Antibody Fv variants against a RelE/ParE family toxin

The surface this antibody Fv covers is largely helical, bordered by strand and a short piece of loop, and it mixes hydrophobic side chains with charges of both signs. It belongs to a bacterial RelE/ParE family toxin from a type II toxin-antitoxin system.

Target sequence: MPFTLHYHPAVRVEDLPLIDRKIKDRIRKAIEERLQTAPQDYGVPLRKSLKGYWKLRVGDYRVVFKIVESEVWILGIRHRKSVYMEIGAGM

Starting Fv: VH: EVQLVQSGAEVKKPGSSVKVSCKASGGFFSRDAISWVRQAPGQGLEWMGGIIVVIGTANYAQKFQGRVTITADESTSTAYMELSSLRSEDTAVYYCARENLLYNDGVIWGQGTLVTVSS VL: NFMLTQPHSVSESPGKTVTISCTRSSGGGVIENVYWYQQRPGSAPTTVIYRDSERPSGVPDRFSGSIDSSSNSASLTISGLKTEDEADYYCQSEDIFDDITVFGGGTKLTVL

Co-folded model of the target and the binder:
């Protein structure tokens, strides 16, 4: 059963412009092939202050997302070195 | 309330260029996505390109790549679309459309600018 | 790049419900960020649905939008049809990875 994908505006404005074309294509394919079909199978749940969120690993990048009913909300796409600093600062 | 006011109608010769302006009269502009869409007489809506103001780099439909230039000036809250090497088939109404990426107000359309290309 | 396919025309009686489809071509990628516009003759388009299913202020709740991920399509549903709903309707979809936007060919709605 496919999930509906949604992207937080910050992904378009802040995250994607920092990522080169080739890596963006890999991330897009991973999101559409994995998170649209089985987000709980491919994602890893996050813990502690990030409980309720999930991550998908794509090379050196992490896709942070949340599952709400039949929807997947893509909240961030960041390099593994910076992904938790940005989320923690926003909390 | 944000309104988009476009520059007035223009009559152009083939081979010339046109530059249409689109001013946002009531709001912030940096997190706006501005699209340019045209409609030839009796035809549908055709996306030409767009820009997210804070990013500053425009993207274009393949059909218009090389002929269209889209810019935005945040200090004046004005976006521009310039179409070069005009032909008679470029006769159309040109619209700007704006969505603020932070406020989720939907898309606001300008009134349209008629560009007539005739010899 | 991709294409969005809409029916050329649809018609239905006042008080009934109509659904207008918008299907993304098989050129790869998932339909996302769908907008629906209403355009009456001689007028600029106005937004009836943005971001798949949201209604701008002032748009009646008899207008609704949805995504069917399995068919890679979007739908605009108008219930309780009124003669004032007679217009051209366009879907638009964005691809945020490629930063491109595509419009469907438009659907003429006739309210008989």
């Amino acid at each position: 059963m496919p999930f509906t994908l949604h992207y937080h505006p910050a992904v378009r404005v802040e995250d994607l412009p920092l990522i080169d074309r080739k890596i963006k294509d890999r991330i897009r394919k991973a999101i559409e092939e994995r998170l649209q079909t089985a987000p709980q199978d491919y994602g890893v749940p996050l813990r502690k202050s990030l409980k309720g969120y999930w991550k998908l690993r794509v090379g050196d990048y992490r896709v942070v997302f949340k599952i709400v009913e039949s929807e997947v909300w893509i909240l961030g796409i960041r390099h593994r070195k910076s992904v938790y600093m940005e989320i923690g600062a926003g909390m | 309330e944000v309104q988009l006011v476009q520059s007035g109608a223009e009559v152009k010769k083939p081979g010339s260029s046109v530059k249409v302006s689109c001013k946002a009269s009531g709001g912030f502009f940096s997190r706006d996505a501005i699209s340019w869409v045209r409609q030839a007489p009796g035809q549908g809506l055709e996306w030409m390109g767009g820009i997210i103001v804070v990013i500053g780099t425009a993207n274009y439909a393949q059909k218009f790549q090389g002929r269209v230039t889209i810019t935005a000036d945040e200090s004046t809250s004005t976006a521009y679309m310039e179409l070069s090497s005009l032909r008679s088939e470029d006769t159309a109404v040109y619209y700007c459309a704006r969505e603020n990426l932070l406020y989720n107000d939907g898309v606001i359309w300008g009134q349209g600018t008629l560009v007539t290309v005739s010899s | 790049n991709f294409m969005l396919t809409q029916p050329h025309s649809v018609s239905e009686s006042p008080g009934k419900t109509v659904t207008i489809s918008c299907t993304r071509s098989s050129g790869g990628g998932v339909i996302e960020n769908v907008y629906w516009y209403q355009q009456r003759p001689g007028s600029a388009p106005t937004t009836v649905i943005y971001r798949d299913s949201e209604r701008p202020s002032g748009v009646p709740d008899r207008f609704s939008g949805s995504i069917d991920s399995s068919s890679n399509s979007a739908s605009l549903t108008i219930s309780g049809l009124k003669t004032e709903d007679e217009a051209d309707y366009y879907c638009q979809s964005e691809d945020i990875f490629d930063d491109i936007t595509v419009f469907g060919g438009g659907t003429k709605l006739t309210v008989l």

Every structure and outcome here is computed, and none is measured. Residues are numbered sequentially along each chain, with no antibody numbering scheme. Each round makes one substitution in the parent, meaning the best design so far.

1. What does light-chain I96V do in CDR-L3? Computed binding goes down sharply, and the parent stays. The isoleucine rests against the target's Y7, R12 and L16, whereas the valine variant cannot be placed reliably on the toxin. Valine is just one carbon smaller, which suggests that this spot needs the full reach of isoleucine.

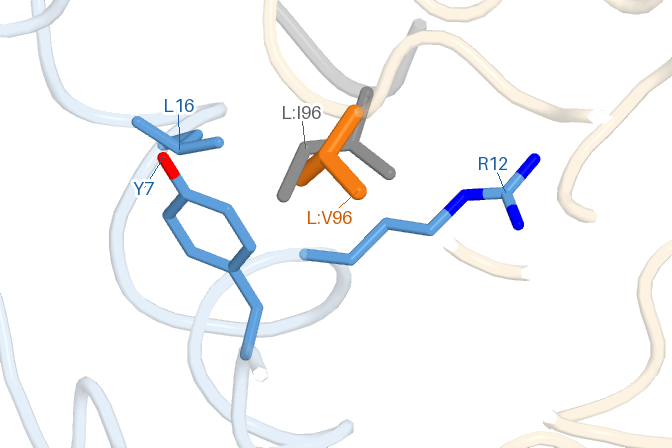
Light-chain I96V, with the old side chain in gray, the new one in orange and target residues Y7, R12 and L16 in blue. Only one of the repeated predictions is pictured each time, with dashes for its possible hydrogen bonds; the description keeps to bonds found in a majority of the models.

2. How does heavy-chain E99Q fare in CDR-H3? It is inferior by the score and is dropped. The glutamate has no consistent contact with the toxin, and the glutamine only grazes the target's R12. Losing a negative charge near that arginine may be the cost, though direct contacts do not establish it.

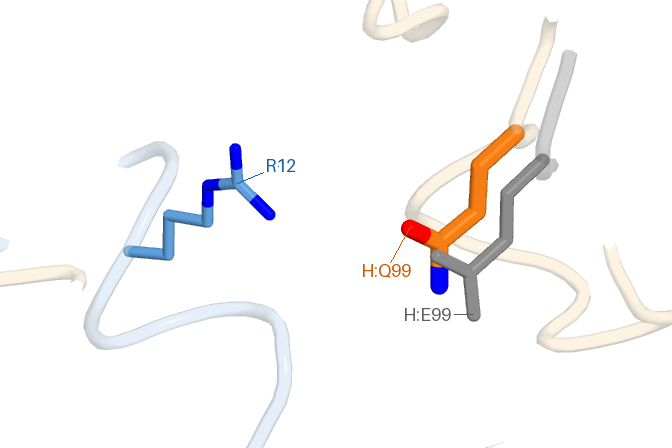
Heavy-chain E99Q beside target R12.

3. And heavy-chain L102Y, in the same loop? Computed binding goes up, and this variant becomes the parent. Where leucine has no lasting partner, tyrosine lies against the target's P9 and hydrogen-bonds to its E14. Heavy-chain R31 meanwhile loses its contact with target V13 and its salt bridge to target E14, so the ring and hydroxyl seem to more than repay that loss.

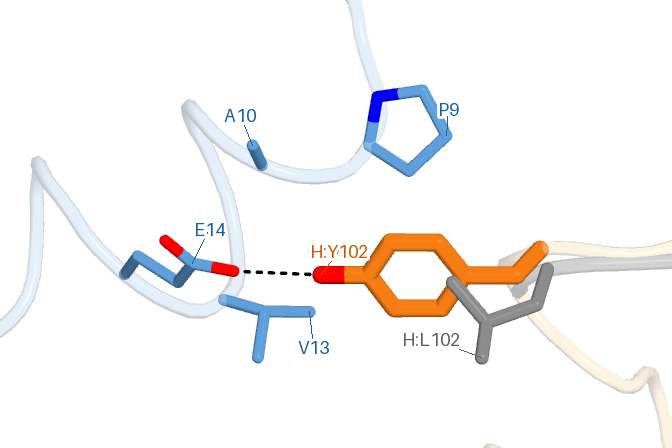
Heavy-chain L102Y with target P9, A10, V13 and E14.

4. What follows from heavy-chain V54A in CDR-H2? It is predicted to be neutral, and the parent is kept. Valine only brushes the target's V13, and alanine makes no steady contact, so there is apparently little to lose.

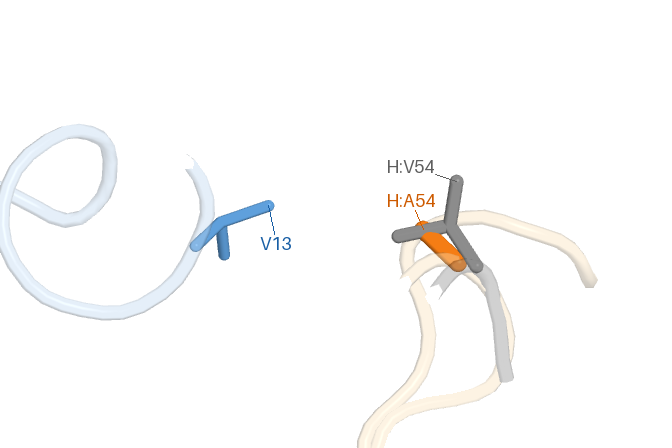
Heavy-chain V54A near target V13.

5. How does the calculation treat light-chain F97D in CDR-L3? It strongly disfavors the substitution, which is discarded. Phenylalanine nestles among the target's Y7, L16, K24 and R28, with a backbone hydrogen bond to target R21. With aspartate, no dependable binding arrangement emerges. A small charged group probably cannot replace a ring lying against hydrophobic residues and the carbon stems of lysine and arginine.

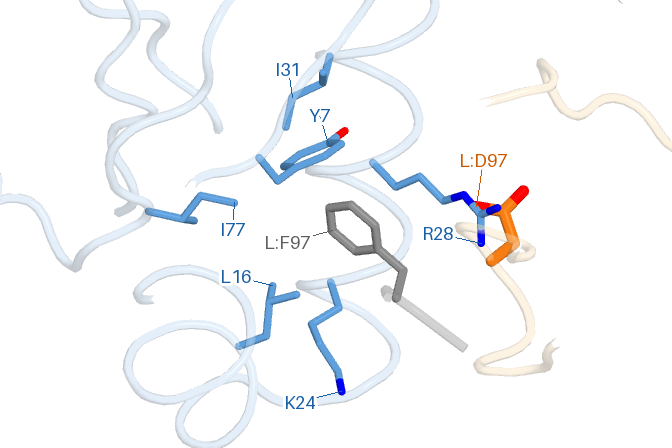
Light-chain F97D, laid onto the parent's pose, with target Y7, L16, K24 and R28.

6. Back in CDR-H3, what comes of heavy-chain Y102A? It is predicted to be deleterious, so tyrosine stays. Alanine keeps neither the packing on target P9 nor the hydrogen bond to target E14. Heavy-chain R31 recovers its salt bridge to that glutamate, but this appears too little to compensate.

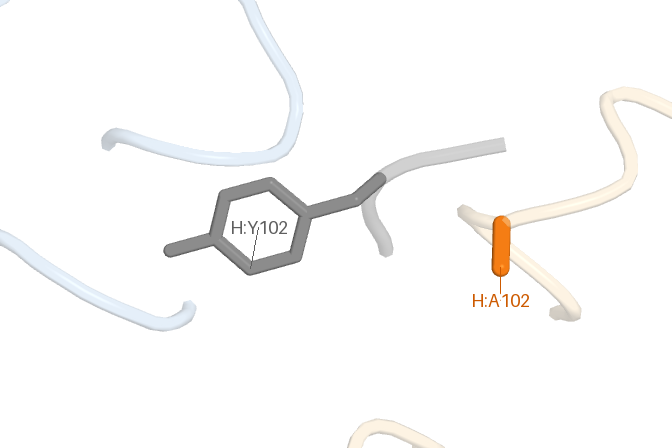
Heavy-chain Y102A, with the parent laid onto the variant's pose and no target residue near enough to draw.

7. Where does light-chain F97E rank? It is far inferior by the score and is set aside. The ring's contacts with target Y7, L16, K24 and R28 give way to an uncertain placement of the whole Fv. Glutamate reaches farther than aspartate, yet a charge complementary to the nearby basic residues still seems no substitute for packing.

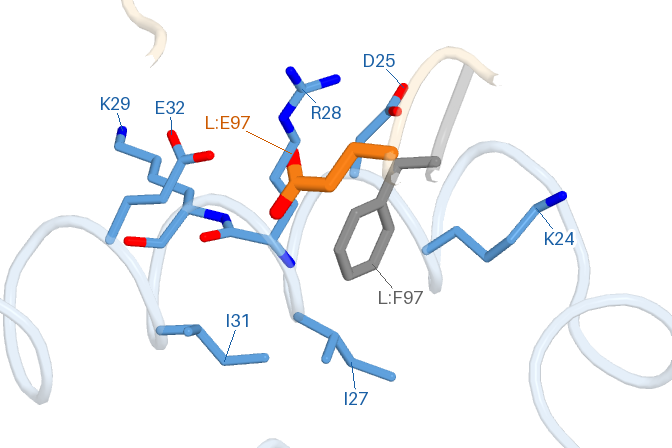
Light-chain F97E, superimposed on the parent's pose, with target residues including K24, D25, I27 and R28.

8. What about light-chain F97H, which exchanges one ring for another? It is predicted to be severely damaging, and phenylalanine remains. Again the model finds no convincing way to seat the Fv. Histidine is aromatic but smaller and more polar, so the patch around target Y7 and L16 probably asks for hydrophobic bulk as well as flatness.

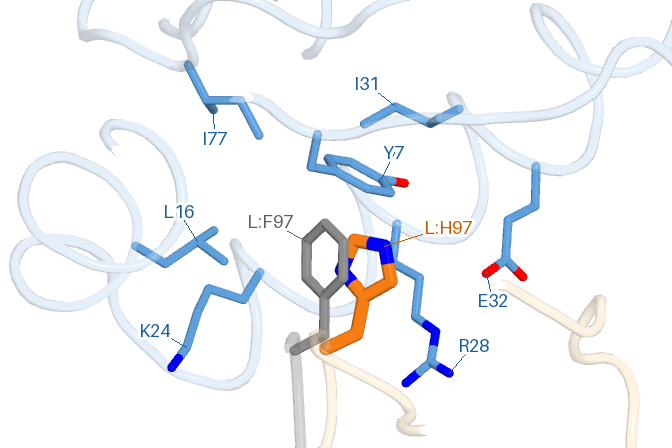
Light-chain F97H, placed on the parent's pose, among target Y7, L16, K24 and R28.

9. What happens with heavy-chain A33L in CDR-H1? It is favored by the calculation and is carried forward. Alanine has no regular contact with the toxin, and leucine just reaches the target's R12. It may fill spare room or support neighboring loops, but so faint a contact does not explain the gain.

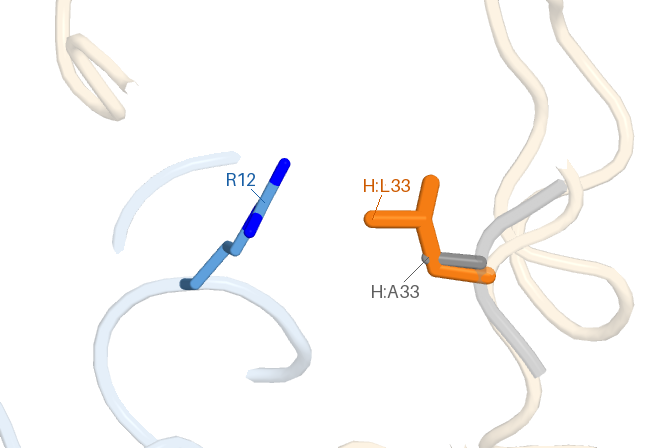
Heavy-chain A33L next to target R12.

10. At that same position, what does heavy-chain L33R bring? Computed binding goes down, and leucine is retained. The light touch on target R12 becomes a close approach between two positive charges. Light-chain D99 gains a salt bridge to that target arginine, and light-chain R24 no longer sits close to target R28, but the new repulsion plausibly outweighs both.

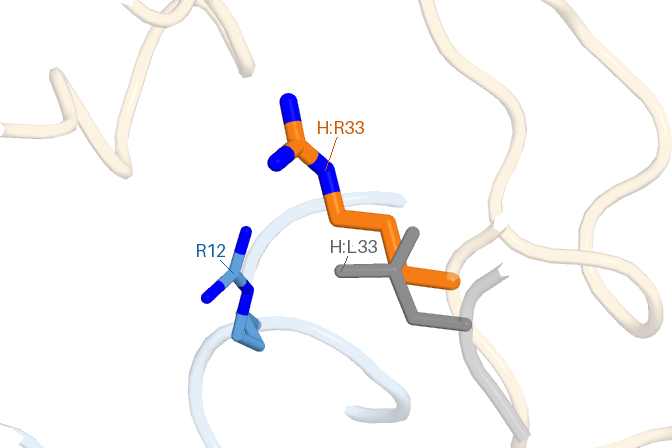
Heavy-chain L33R with target R12.

11. How does light-chain G29L play out in CDR-L1? It is predicted to be highly deleterious and is not kept. Glycine skims the target's E32, while leucine presses on both that residue and target R28. Light-chain V30 trades its packing on target E32 for a backbone hydrogen bond to target Q36, light-chain F97 picks up target I31, and light-chain S70 leaves target P2. These contacts hardly account for so large a drop. Perhaps the loop relies on a backbone shape that glycine adopts easily.

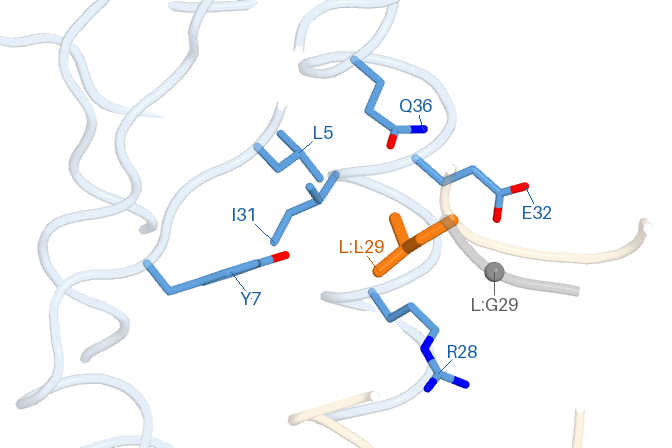
Light-chain G29L with target residues including R28, I31, E32 and Q36.

12. What is the effect of light-chain E94D, a shorter acid in CDR-L3? It is superior by the score and becomes the parent. Both acids form a salt bridge with the target's R12, so the partner is unchanged. Aspartate may hold that bridge with better geometry or less loss of side-chain freedom.

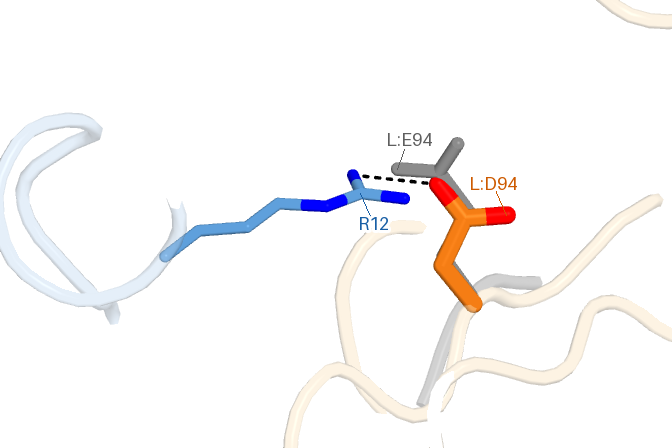
Light-chain E94D alongside target R12.

13. Two residues along, how does light-chain I96F do? It is heavily disfavored by the calculation, and isoleucine stays. In place of the fit against target Y7, R12 and L16, there is no trustworthy model of the complex. Since both smaller valine and larger phenylalanine fare badly, this site seems to select for shape as well as hydrophobicity.

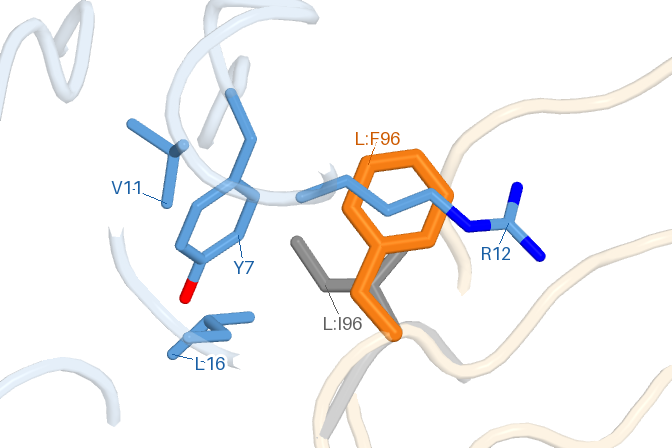
Light-chain I96F with target Y7, V11, R12 and L16.

14. What does light-chain E32S change in CDR-L1? It is predicted to be beneficial and joins the parent. Serine lies against target Y7 just as glutamate does, and the differences appear elsewhere. Light-chain R51 takes over contact with target P9 from heavy-chain Y102, light-chain D52 meets target H6, and light-chain S69 hydrogen-bonds to the backbone of target T4. A small, uncharged residue may let the light chain settle closer to the toxin's strand.

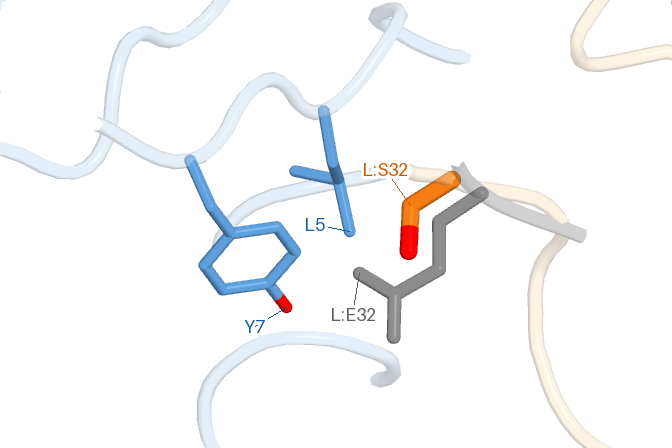
Light-chain E32S beside target L5 and Y7.

15. How is light-chain F97M received? Computed binding goes down steeply, leaving the parent in place. Methionine packs against target L16, I27 and R28, but lacks phenylalanine's contacts with target Y7 and K24 and the backbone bond to target R21. Light-chain S32, R51 and S69 also lose their respective holds on target Y7, P9 and T4. A flexible hydrophobic chain apparently cannot seat the loop as the phenyl ring does.

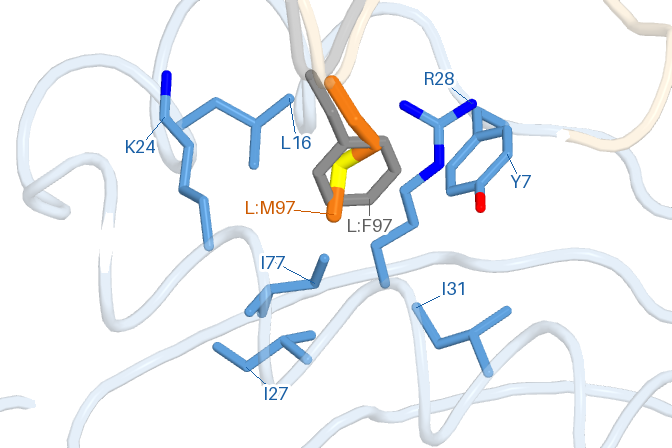
Light-chain F97M among target Y7, L16, K24, I27 and R28.

16. What results from heavy-chain I55Y in CDR-H2? It is predicted to be tolerated, with no clear gain, and is not adopted. Both side chains rest on the target's P17, and tyrosine adds a hydrogen bond to the backbone of target V13. Heavy-chain I52 loses its packing on target R12, so the changes may cancel.

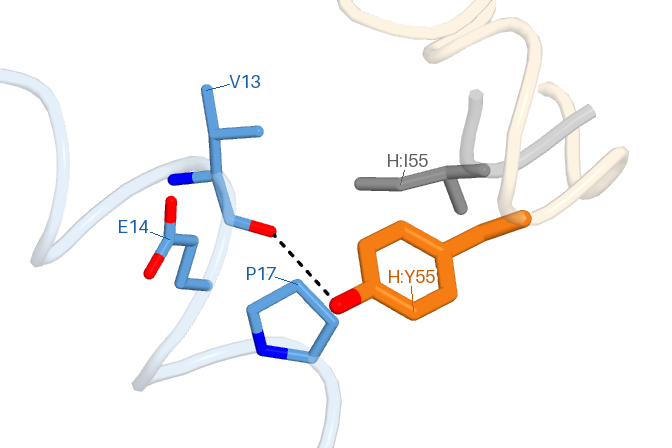
Heavy-chain I55Y with target V13, E14 and P17.

17. And what of heavy-chain Y102D in CDR-H3? Computed binding is about level, so the parent keeps tyrosine. In this parent the tyrosine covers target A10 and V13 and hydrogen-bonds to target E14. Aspartate has no stable contact, although heavy-chain R31 gains packing against that glutamate. The contacts leave unexplained why aspartate is neutral when alanine is damaging in round 6, though the parent has changed in between.

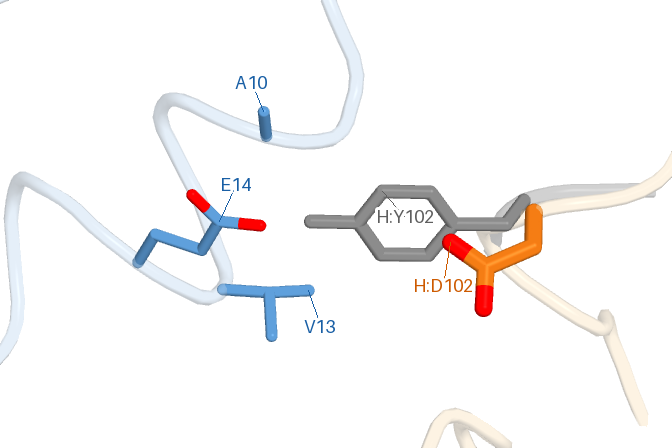
Heavy-chain Y102D with target A10, V13 and E14.

The best design overall is the one from round 14, which is far superior to the start by the score and has a confidently predicted interface. It carries heavy-chain A33L and L102Y with light-chain E32S and E94D.

Final Fv: VH: EVQLVQSGAEVKKPGSSVKVSCKASGGFFSRDLISWVRQAPGQGLEWMGGIIVVIGTANYAQKFQGRVTITADESTSTAYMELSSLRSEDTAVYYCARENLYYNDGVIWGQGTLVTVSS VL: NFMLTQPHSVSESPGKTVTISCTRSSGGGVISNVYWYQQRPGSAPTTVIYRDSERPSGVPDRFSGSIDSSSNSASLTISGLKTEDEADYYCQSDDIFDDITVFGGGTKLTVL

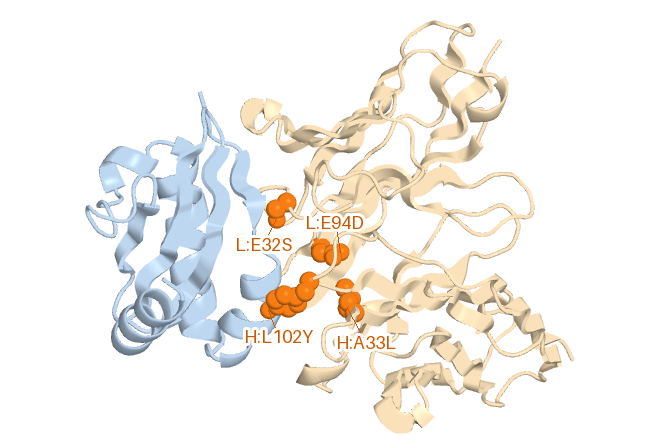
The whole final complex, with the target in pale blue, the binder in pale orange and the side chains that differ from the start as orange spheres.

So what does this target want from a binder? The predictions favor, above all, a closely fitted hydrophobic pair in CDR-L3: light-chain I96 against target Y7, R12 and L16, and light-chain F97 against target Y7, L16, K24 and R28. Every replacement tried at either position is strongly disfavored. Around them, light-chain D95, D98 and D99 form modelled salt bridges with the target's R21, K24 and R28, although no round tests these acids.

Near target R12, the predictions favor aspartate at light-chain 94, glutamate at heavy-chain 99 and leucine at heavy-chain 33. Beside target Y7, they prefer serine to glutamate at light-chain 32. Tyrosine at heavy-chain 102 outranks leucine and alanine, but aspartate matches it in a later parent, so its contacts look less essential. Heavy-chain 54 and 55 each accept the one alternative tried.

The calculations argue against resizing light-chain I96, making light-chain F97 polar or flexible, putting a bulky residue in place of light-chain G29, and bringing a positive charge close to the target's R12.